# Shaping a minibinder for a Lacticaseibacillus YbhB/YbcL protein

The target, a YbhB/YbcL family Raf kinase inhibitor-like protein: MSSLLVSSPDFRDGHTMRYANSAWGGDQSPEIHVMGIPARTATMAVTMVDADVLGHRTLPHWVIWNIDPRDRIPSHILPGAHVNEIAGAIQGDVLGRHGYRGPKPTWLRRVTHHYVFTVYALDTRLPLPSGASYHDFMRSIHGHVLRYGSLTGLFSPANK

The starting binder, 64 residues long: QTLEDRYFYEDDKYVYIFFEGKFIPIEKSNAKEAKKALSKKFNVDNLTDDQWLLLTILYFVIND

Backbone model:
Amino acid sequence: MSSLLVSSPDFRDGHTMRYANSAWGGDQSPEIHVMGIPARTATMAVTMVDADVLGHRTLPHWVIWNIDPRDRIPSHILPGAHVNEIAGAIQGDVLGRHGYRGPKPTWLRRVTHHYVFTVYALDTRLPLPSGASYHDFMRSIHGHVLRYGSLTGLFSPANK
Amino acid sequence: QTLEDRYFYEDDKYVYIFFEGKFIPIEKSNAKEAKKALSKKFNVDNLTDDQWLLLTILYFVIND
């Protein structure tokens, strides 16, 4: 198996995310299910990015790492450098928040955007401090990724 | 790109970001400190659209 299989009970891959997952519905992170985790996985991480900012730019909406291997990541992980819902996990900085930022319909997001969740299975625990950026996270995992997989949600102004 | 051009542009030293009705210059070498300072000033749990854009463009400048 060359990739993790990533899914959510909140929405199907390639389909509209729930209102609750958006900024309108309270920035509730979706529940994430993962299959195919390699036996030698030391930690897992999740990122979420908006792939379509200003038509083509990628903006991080969530970075969380040092998750002990598990096939279920619970919904509604609260903001904070440390994650009460998952002992040991740490959240990175997303525009000043240490936590999940859902889709935010704005005048810049007048069309449907693709929000890509990526789950990484890593061979190490990351030494990143709390509040590290998405860029810092991506640099830190270089050479440590055993497997990864993605899940894409859609969101648009018409969903309000 | 057409949407992008309406909201920011740059030269060798500065990024010019549309904010509250006008383009404001931010020196690219100071983008990280500017973003940090603005994040302290703004309510990051309830950013206005203009504030969101400003922080987002600074993120792009910092990570390019």

The site consists mostly of target loops, with a strand carrying L59 and P60. The binder's helix 1 faces target L54, W107 and L108, while helix 3 lies across L59 and L95. Helix 2 and the following loop approach the target stretch from D93 to R101.

All structures and binding effects here are computational predictions, not experimental measurements. Each round makes one substitution in the binder and compares the result with the running best, initially the starting design.

## Helix 1 and the end of helix 3

Problem, round 1. Binder Y7, in helix 1, rests against target W107 and L108. What does Y7Q do?

Solution. Predicted affinity is essentially unchanged, and the starting design stays. Glutamine only grazes target L108, and the salt bridge from binder E4 to target R57 disappears. The aromatic contact seems dispensable at this stage.

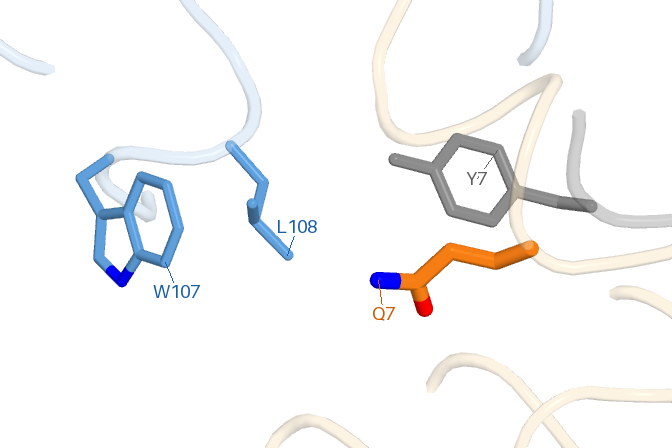
Y7Q beside target W107 and L108, with the old side chain gray, the new one orange and target residues blue. In every panel, a dashed line is a polar contact in that particular model; only those that persist from model to model count as bonds in the text.

Problem, round 2. Binder F60, in helix 3, contacts target V53, L54, R57 and L59. How does adding a hydroxyl through F60Y affect binding?

Solution. The prediction hardly moves, so F60 remains. Tyrosine keeps target V53 and R57 and hydrogen-bonds to the backbone of T58, but gives up L54 and L59. The polar gain may offset the nonpolar loss.

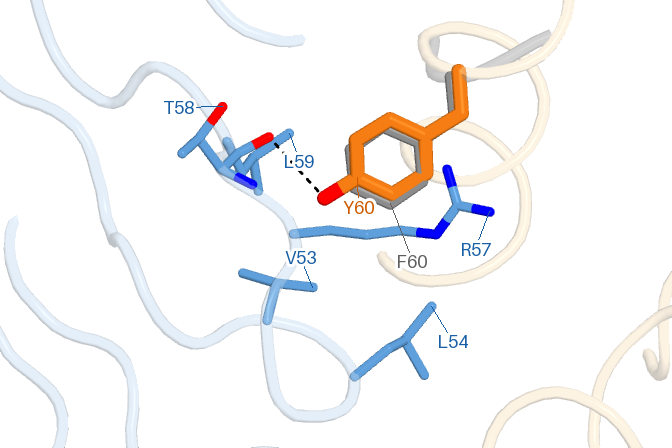
F60Y among target V53, L54, R57, T58 and L59.

## The loop before helix 3

Problem, round 3. Binder L47 brushes target L95, R101 and K104. What follows from L47I?

Solution. Predicted affinity decreases, and leucine is kept. Isoleucine still skims target R101 and K104 but no longer reaches L95. So small a contact change explains little; branching next to the backbone may suit this loop poorly.

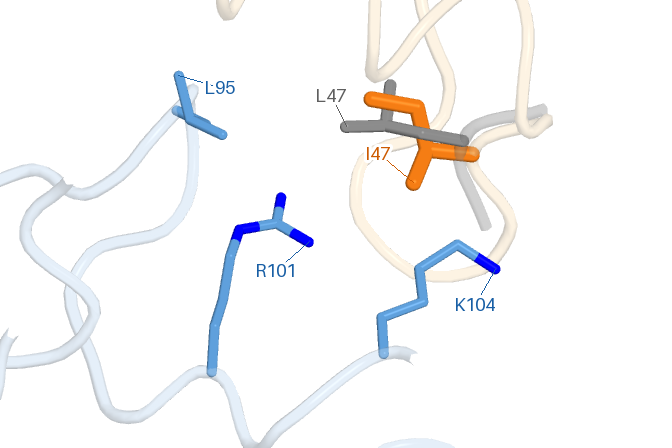
L47I near target L95, R101 and K104.

Problem, round 4. Binder V44 sits against target G96, and its backbone hydrogen-bonds to R101. What is the effect of V44Y?

Solution. Predicted binding stays level, and the substitution is not adopted. Tyrosine preserves both interactions and adds target L95. However, binder E4, K35 and D45 lose their salt bridges, and binder R6 comes near the like charge of target R110, perhaps cancelling the gain.

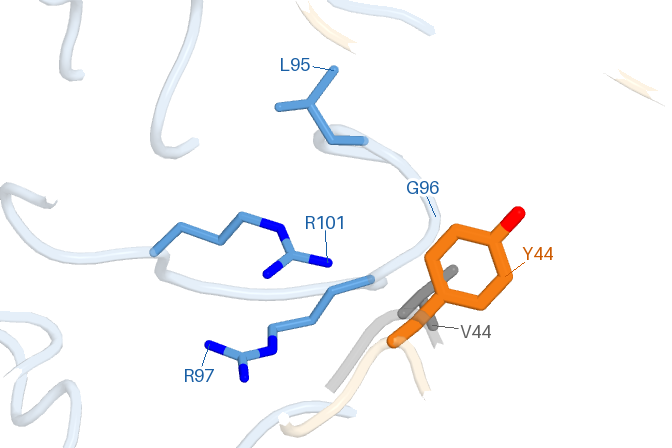
V44Y with target L95, G96, R97 and R101.

## Helices 2 and 3

Problem, round 5. Binder L55, in helix 3, leans on target L95. How does L55Y fare?

Solution. It is predicted to diminish binding and is set aside. Tyrosine still meets target L95, while binder F60 gains target T58 and binder E4 loses its salt bridge. Those same shifts carry no penalty in round 1, so a likelier cause is a hydroxyl in nonpolar surroundings.

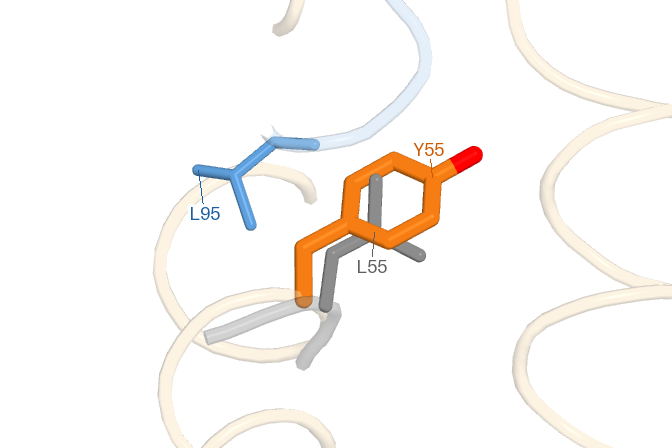
L55Y next to target L95.

Problem, round 6. Binder A34, in helix 2, makes no lasting contact with the target. What happens with A34S?

Solution. Predicted affinity decreases sharply, so alanine stays. The variant cannot be placed reliably on the target, leaving no contacts to interpret. Serine is more polar and less favorable in helices, and it may unsettle the binder's own fold.

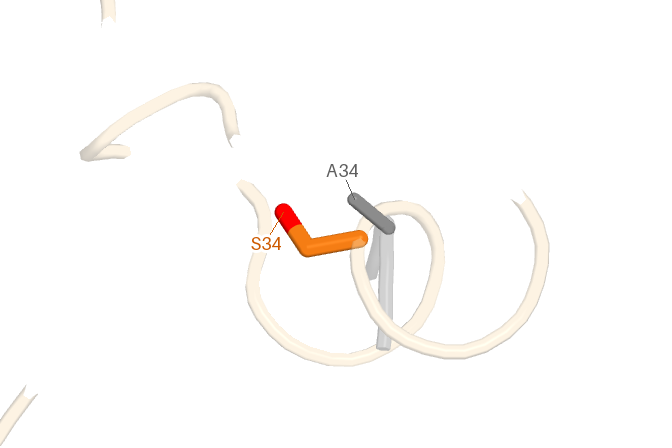
A34S overlaid on the earlier design's pose, with no target residue close enough to draw.

Problem, round 7. Binder L55 again offers its contact with target L95. What does L55F do there?

Solution. Predicted affinity holds steady, and leucine is retained. Phenylalanine maintains the contact with target L95. Since a ring is tolerated, tyrosine's hydroxyl becomes the stronger suspect for round 5.

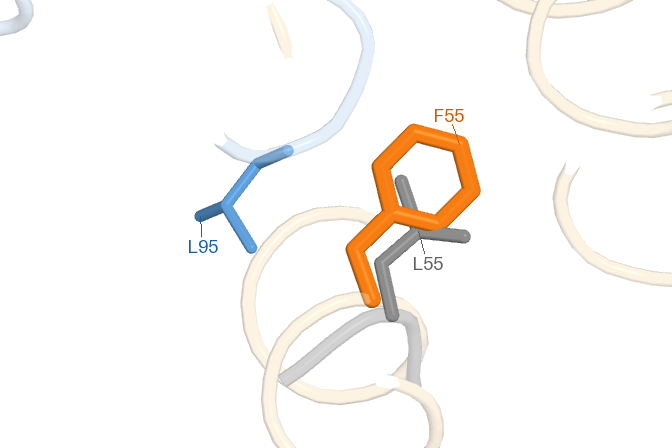
L55F next to target L95.

Problem, round 8. Binder T56, in helix 3, touches target L59. T56V swaps its hydroxyl for a methyl group; with what result?

Solution. The swap is predicted to diminish binding greatly and is dropped. No dependable arrangement of the complex emerges. The residues are similar in size, so the hydroxyl probably matters, although threonine shows no hydrogen bond to the target and its role remains uncertain.

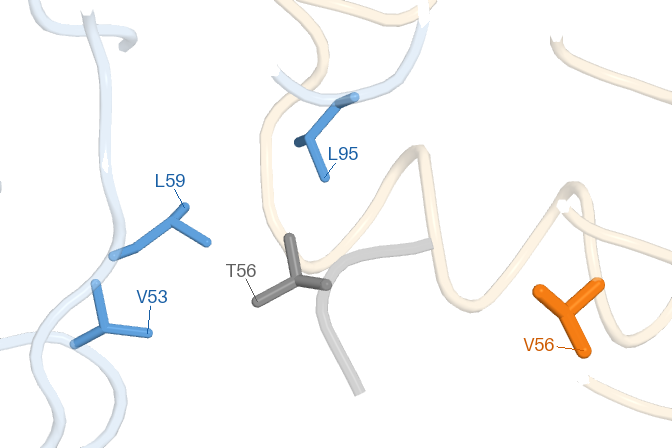
T56V overlaid on the earlier design's pose, near target V53, L59 and L95.

Problem, round 9. Binder S39, in helix 2, just reaches target G96. What does S39E change?

Solution. Predicted affinity increases, and the S39E design becomes the running best. Glutamate lies against target L95 and G96. Its longer reach and greater helix preference plausibly outweigh two costs: it approaches the negative target D93, and binder K35 loses its salt bridge to that residue.

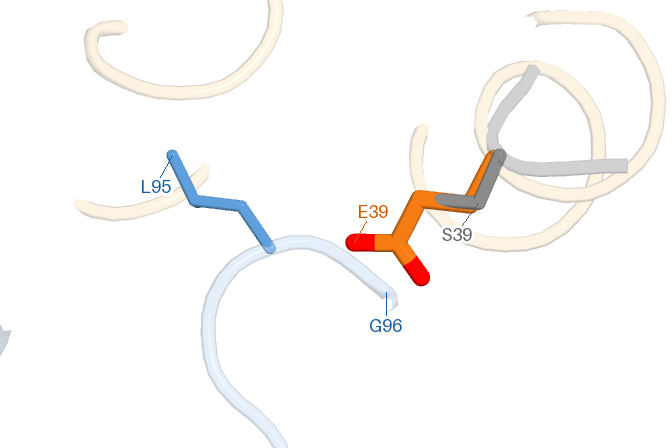
S39E beside target L95 and G96.

## Helix 3 and its approach

Problem, round 10. Binder T48, in the loop just before helix 3, grazes target K104. How does T48E compare?

Solution. There is no clear change in predicted affinity, so T48 stays. Glutamate forms no persistent target contact, despite the nearby lysine. Elsewhere, binder W52 and F60 gain target T106 and T58 respectively, while binder Y7 loses target L108. Opposite charges evidently need not pair just because they are close.

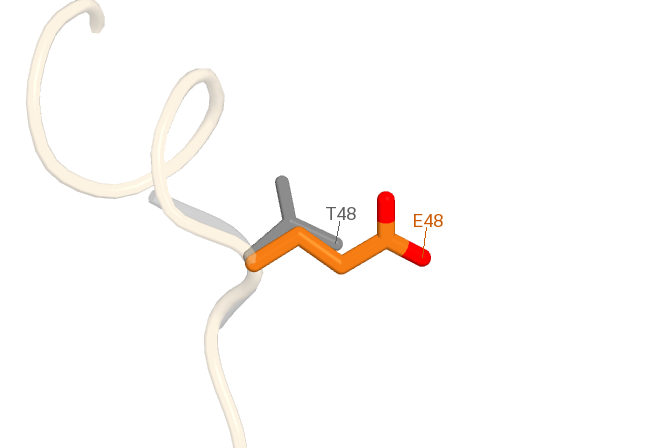
T48E, with no target residue close enough to draw.

Problem, round 11. In the running best, binder W52 of helix 3 presses against target L59 and L95. What comes of W52L?

Solution. Predicted binding is about the same, and tryptophan remains. Leucine makes only glancing contact with target L95 and K104, while binder D64 gains a salt bridge to target R57. That may compensate, or the large ring may contribute less than its size suggests.

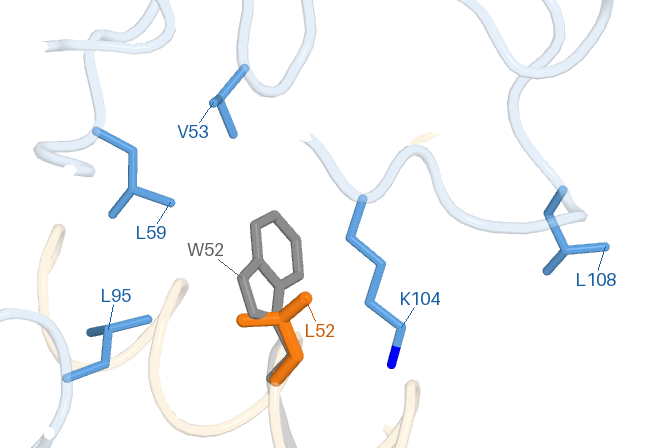
W52L among target V53, L59, L95, K104 and L108.

Problem, round 12. Binder Y59, in helix 3, covers target L59 and P60. What is the outcome of Y59Q?

Solution. Predicted affinity decreases steeply, and Y59 is kept. Glutamine has no stable hold on the target, and binder F60 also loses target L59. A flat aromatic ring suits leucine and proline surfaces, which a flexible amide probably cannot cover as well.

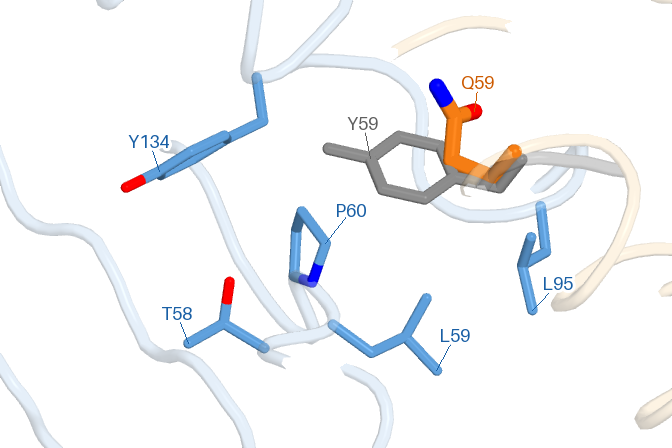
Y59Q with target T58, L59, P60, L95 and Y134.

Problem, round 13. Binder T48 still has its light contact with target K104. What about the shorter acid, T48D?

Solution. Predicted affinity is again unmoved, as is the running best. Like glutamate, aspartate finds no regular target partner, suggesting that this side chain matters little to the interface.

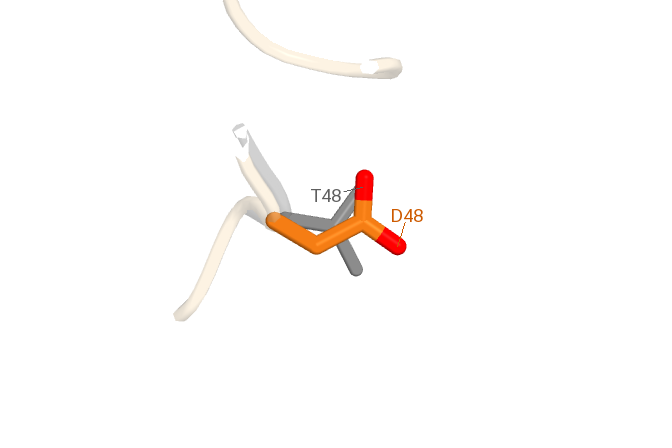
T48D, with no target residue close enough to draw.

## Across the three helices

Problem, round 14. Binder R6, in helix 1, has no sustained target contact. What does R6Y do?

Solution. It is predicted to boost binding and joins S39E in the running best. Tyrosine has no sustained target contact either, and binder F60 loses target L59, so contacts do not explain the gain. Removing a positive charge from a binder facing an arginine-rich site is one possible reason.

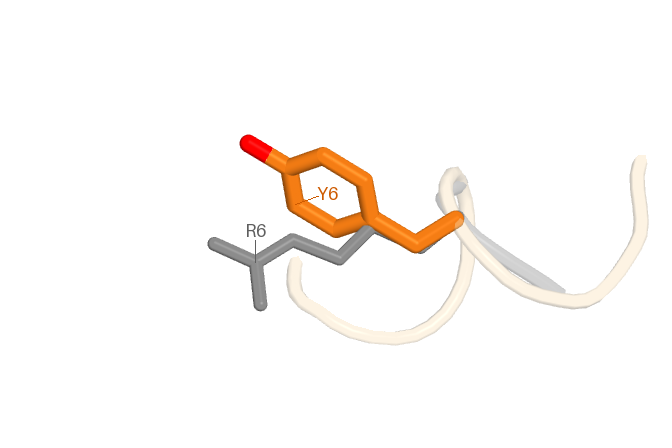
R6Y, with no target residue close enough to draw.

Problem, round 15. Binder E39, near target D93, now rests on target L95 and G96 and hydrogen-bonds to the G96 backbone. How does E39G fare?

Solution. A large decrease in predicted affinity leaves E39 in place. Glycine loses these contacts. Binder L3 and E4 also slip from target L54 and H56 respectively, though binder F60 regains target L59. Losing the side chain and loosening helix 2 probably outweigh any relief from charge repulsion.

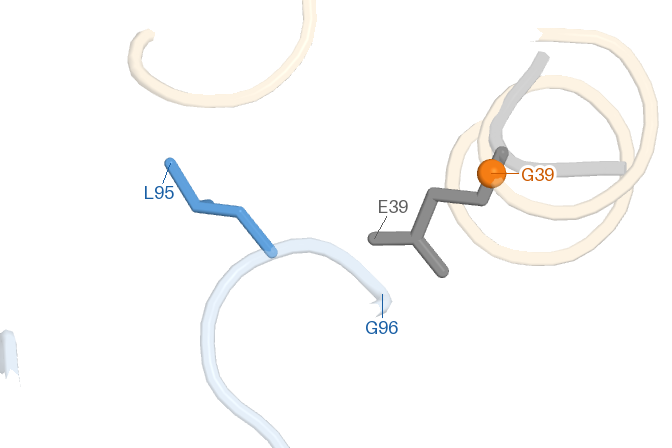
E39G beside target L95 and G96.

Problem, round 16. Binder L55 continues to meet target L95. What is the effect of the more flexible L55M?

Solution. Predicted binding changes little, so leucine stays. Methionine keeps target L95, and binder I57 and F60 pick up target W107 and L59 respectively. Binder E39, however, loses target L95 and its hydrogen bond to G96. These changes may balance, and position 55 again accepts a nonpolar replacement.

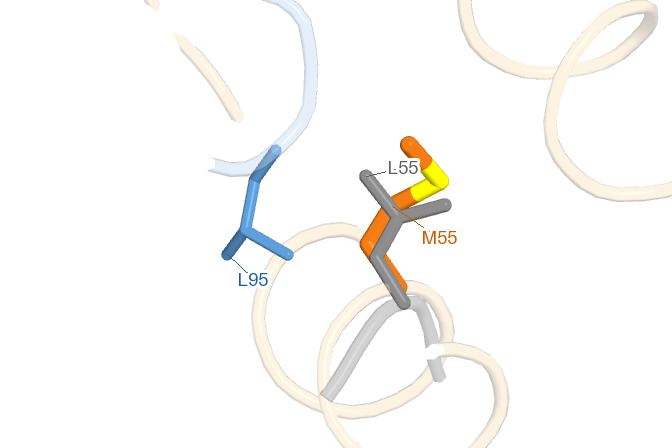
L55M next to target L95.

Problem, round 17. Binder L53, in helix 3, only brushes target L108 in the running best. What does L53N bring?

Solution. Predicted affinity increases, and the substitution is carried forward. Asparagine hydrogen-bonds to target T106 and lies against W107, which binder I57 now also reaches. A short amide with a polar partner appears to suit this loop better than a loosely engaged leucine.

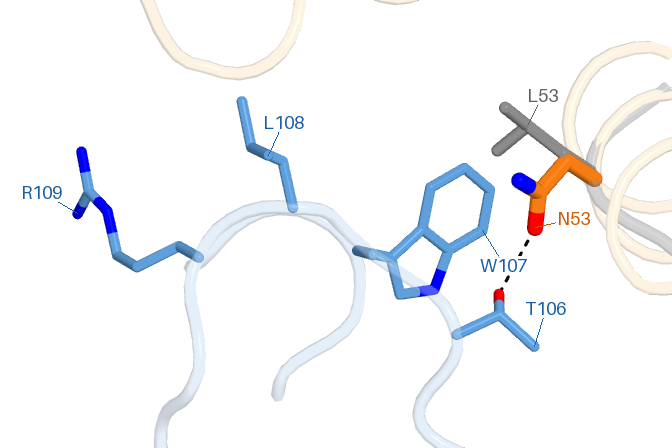
L53N with target T106, W107, L108 and R109.

## What the target asks of a binder

The best design overall combines R6Y, S39E and L53N, and its predicted affinity is far higher than that of the start: QTLEDYYFYEDDKYVYIFFEGKFIPIEKSNAKEAKKALEKKFNVDNLTDDQWNLLTILYFVIND

Its interface is modelled with confidence, and binder Y6 now contacts target L108.

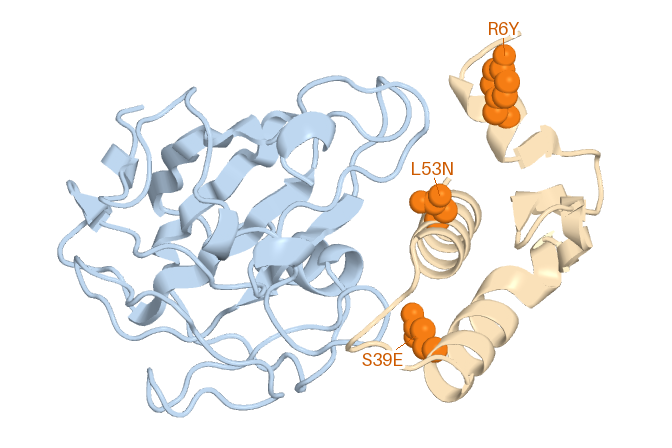
The final complex, with the target pale blue, the binder pale orange and side chains that differ from the start as orange spheres.

The predictions favor an interface carried by helix 3. It needs a ring such as binder Y59 over target L59 and P60, threonine at 56 against target L59, and a nonpolar residue at 55 against target L95, where leucine, phenylalanine and methionine all serve. Asparagine at 53 supplies a hydrogen bond to target T106. Beyond that helix, the favored choices are glutamate at 39, reaching target L95 and G96, and tyrosine over arginine at 6. Binder positions 7, 44, 48, 52 and 60 tolerate the alternatives tried, without a predicted gain.

The predictions argue most strongly against glutamine at 59, valine at 56, glycine at 39 and serine at 34, and also against tyrosine at 55 and isoleucine at 47. They favor preserving A34 and L47 even though those side chains have little or no contact with the target, probably because they help hold the binder in shape.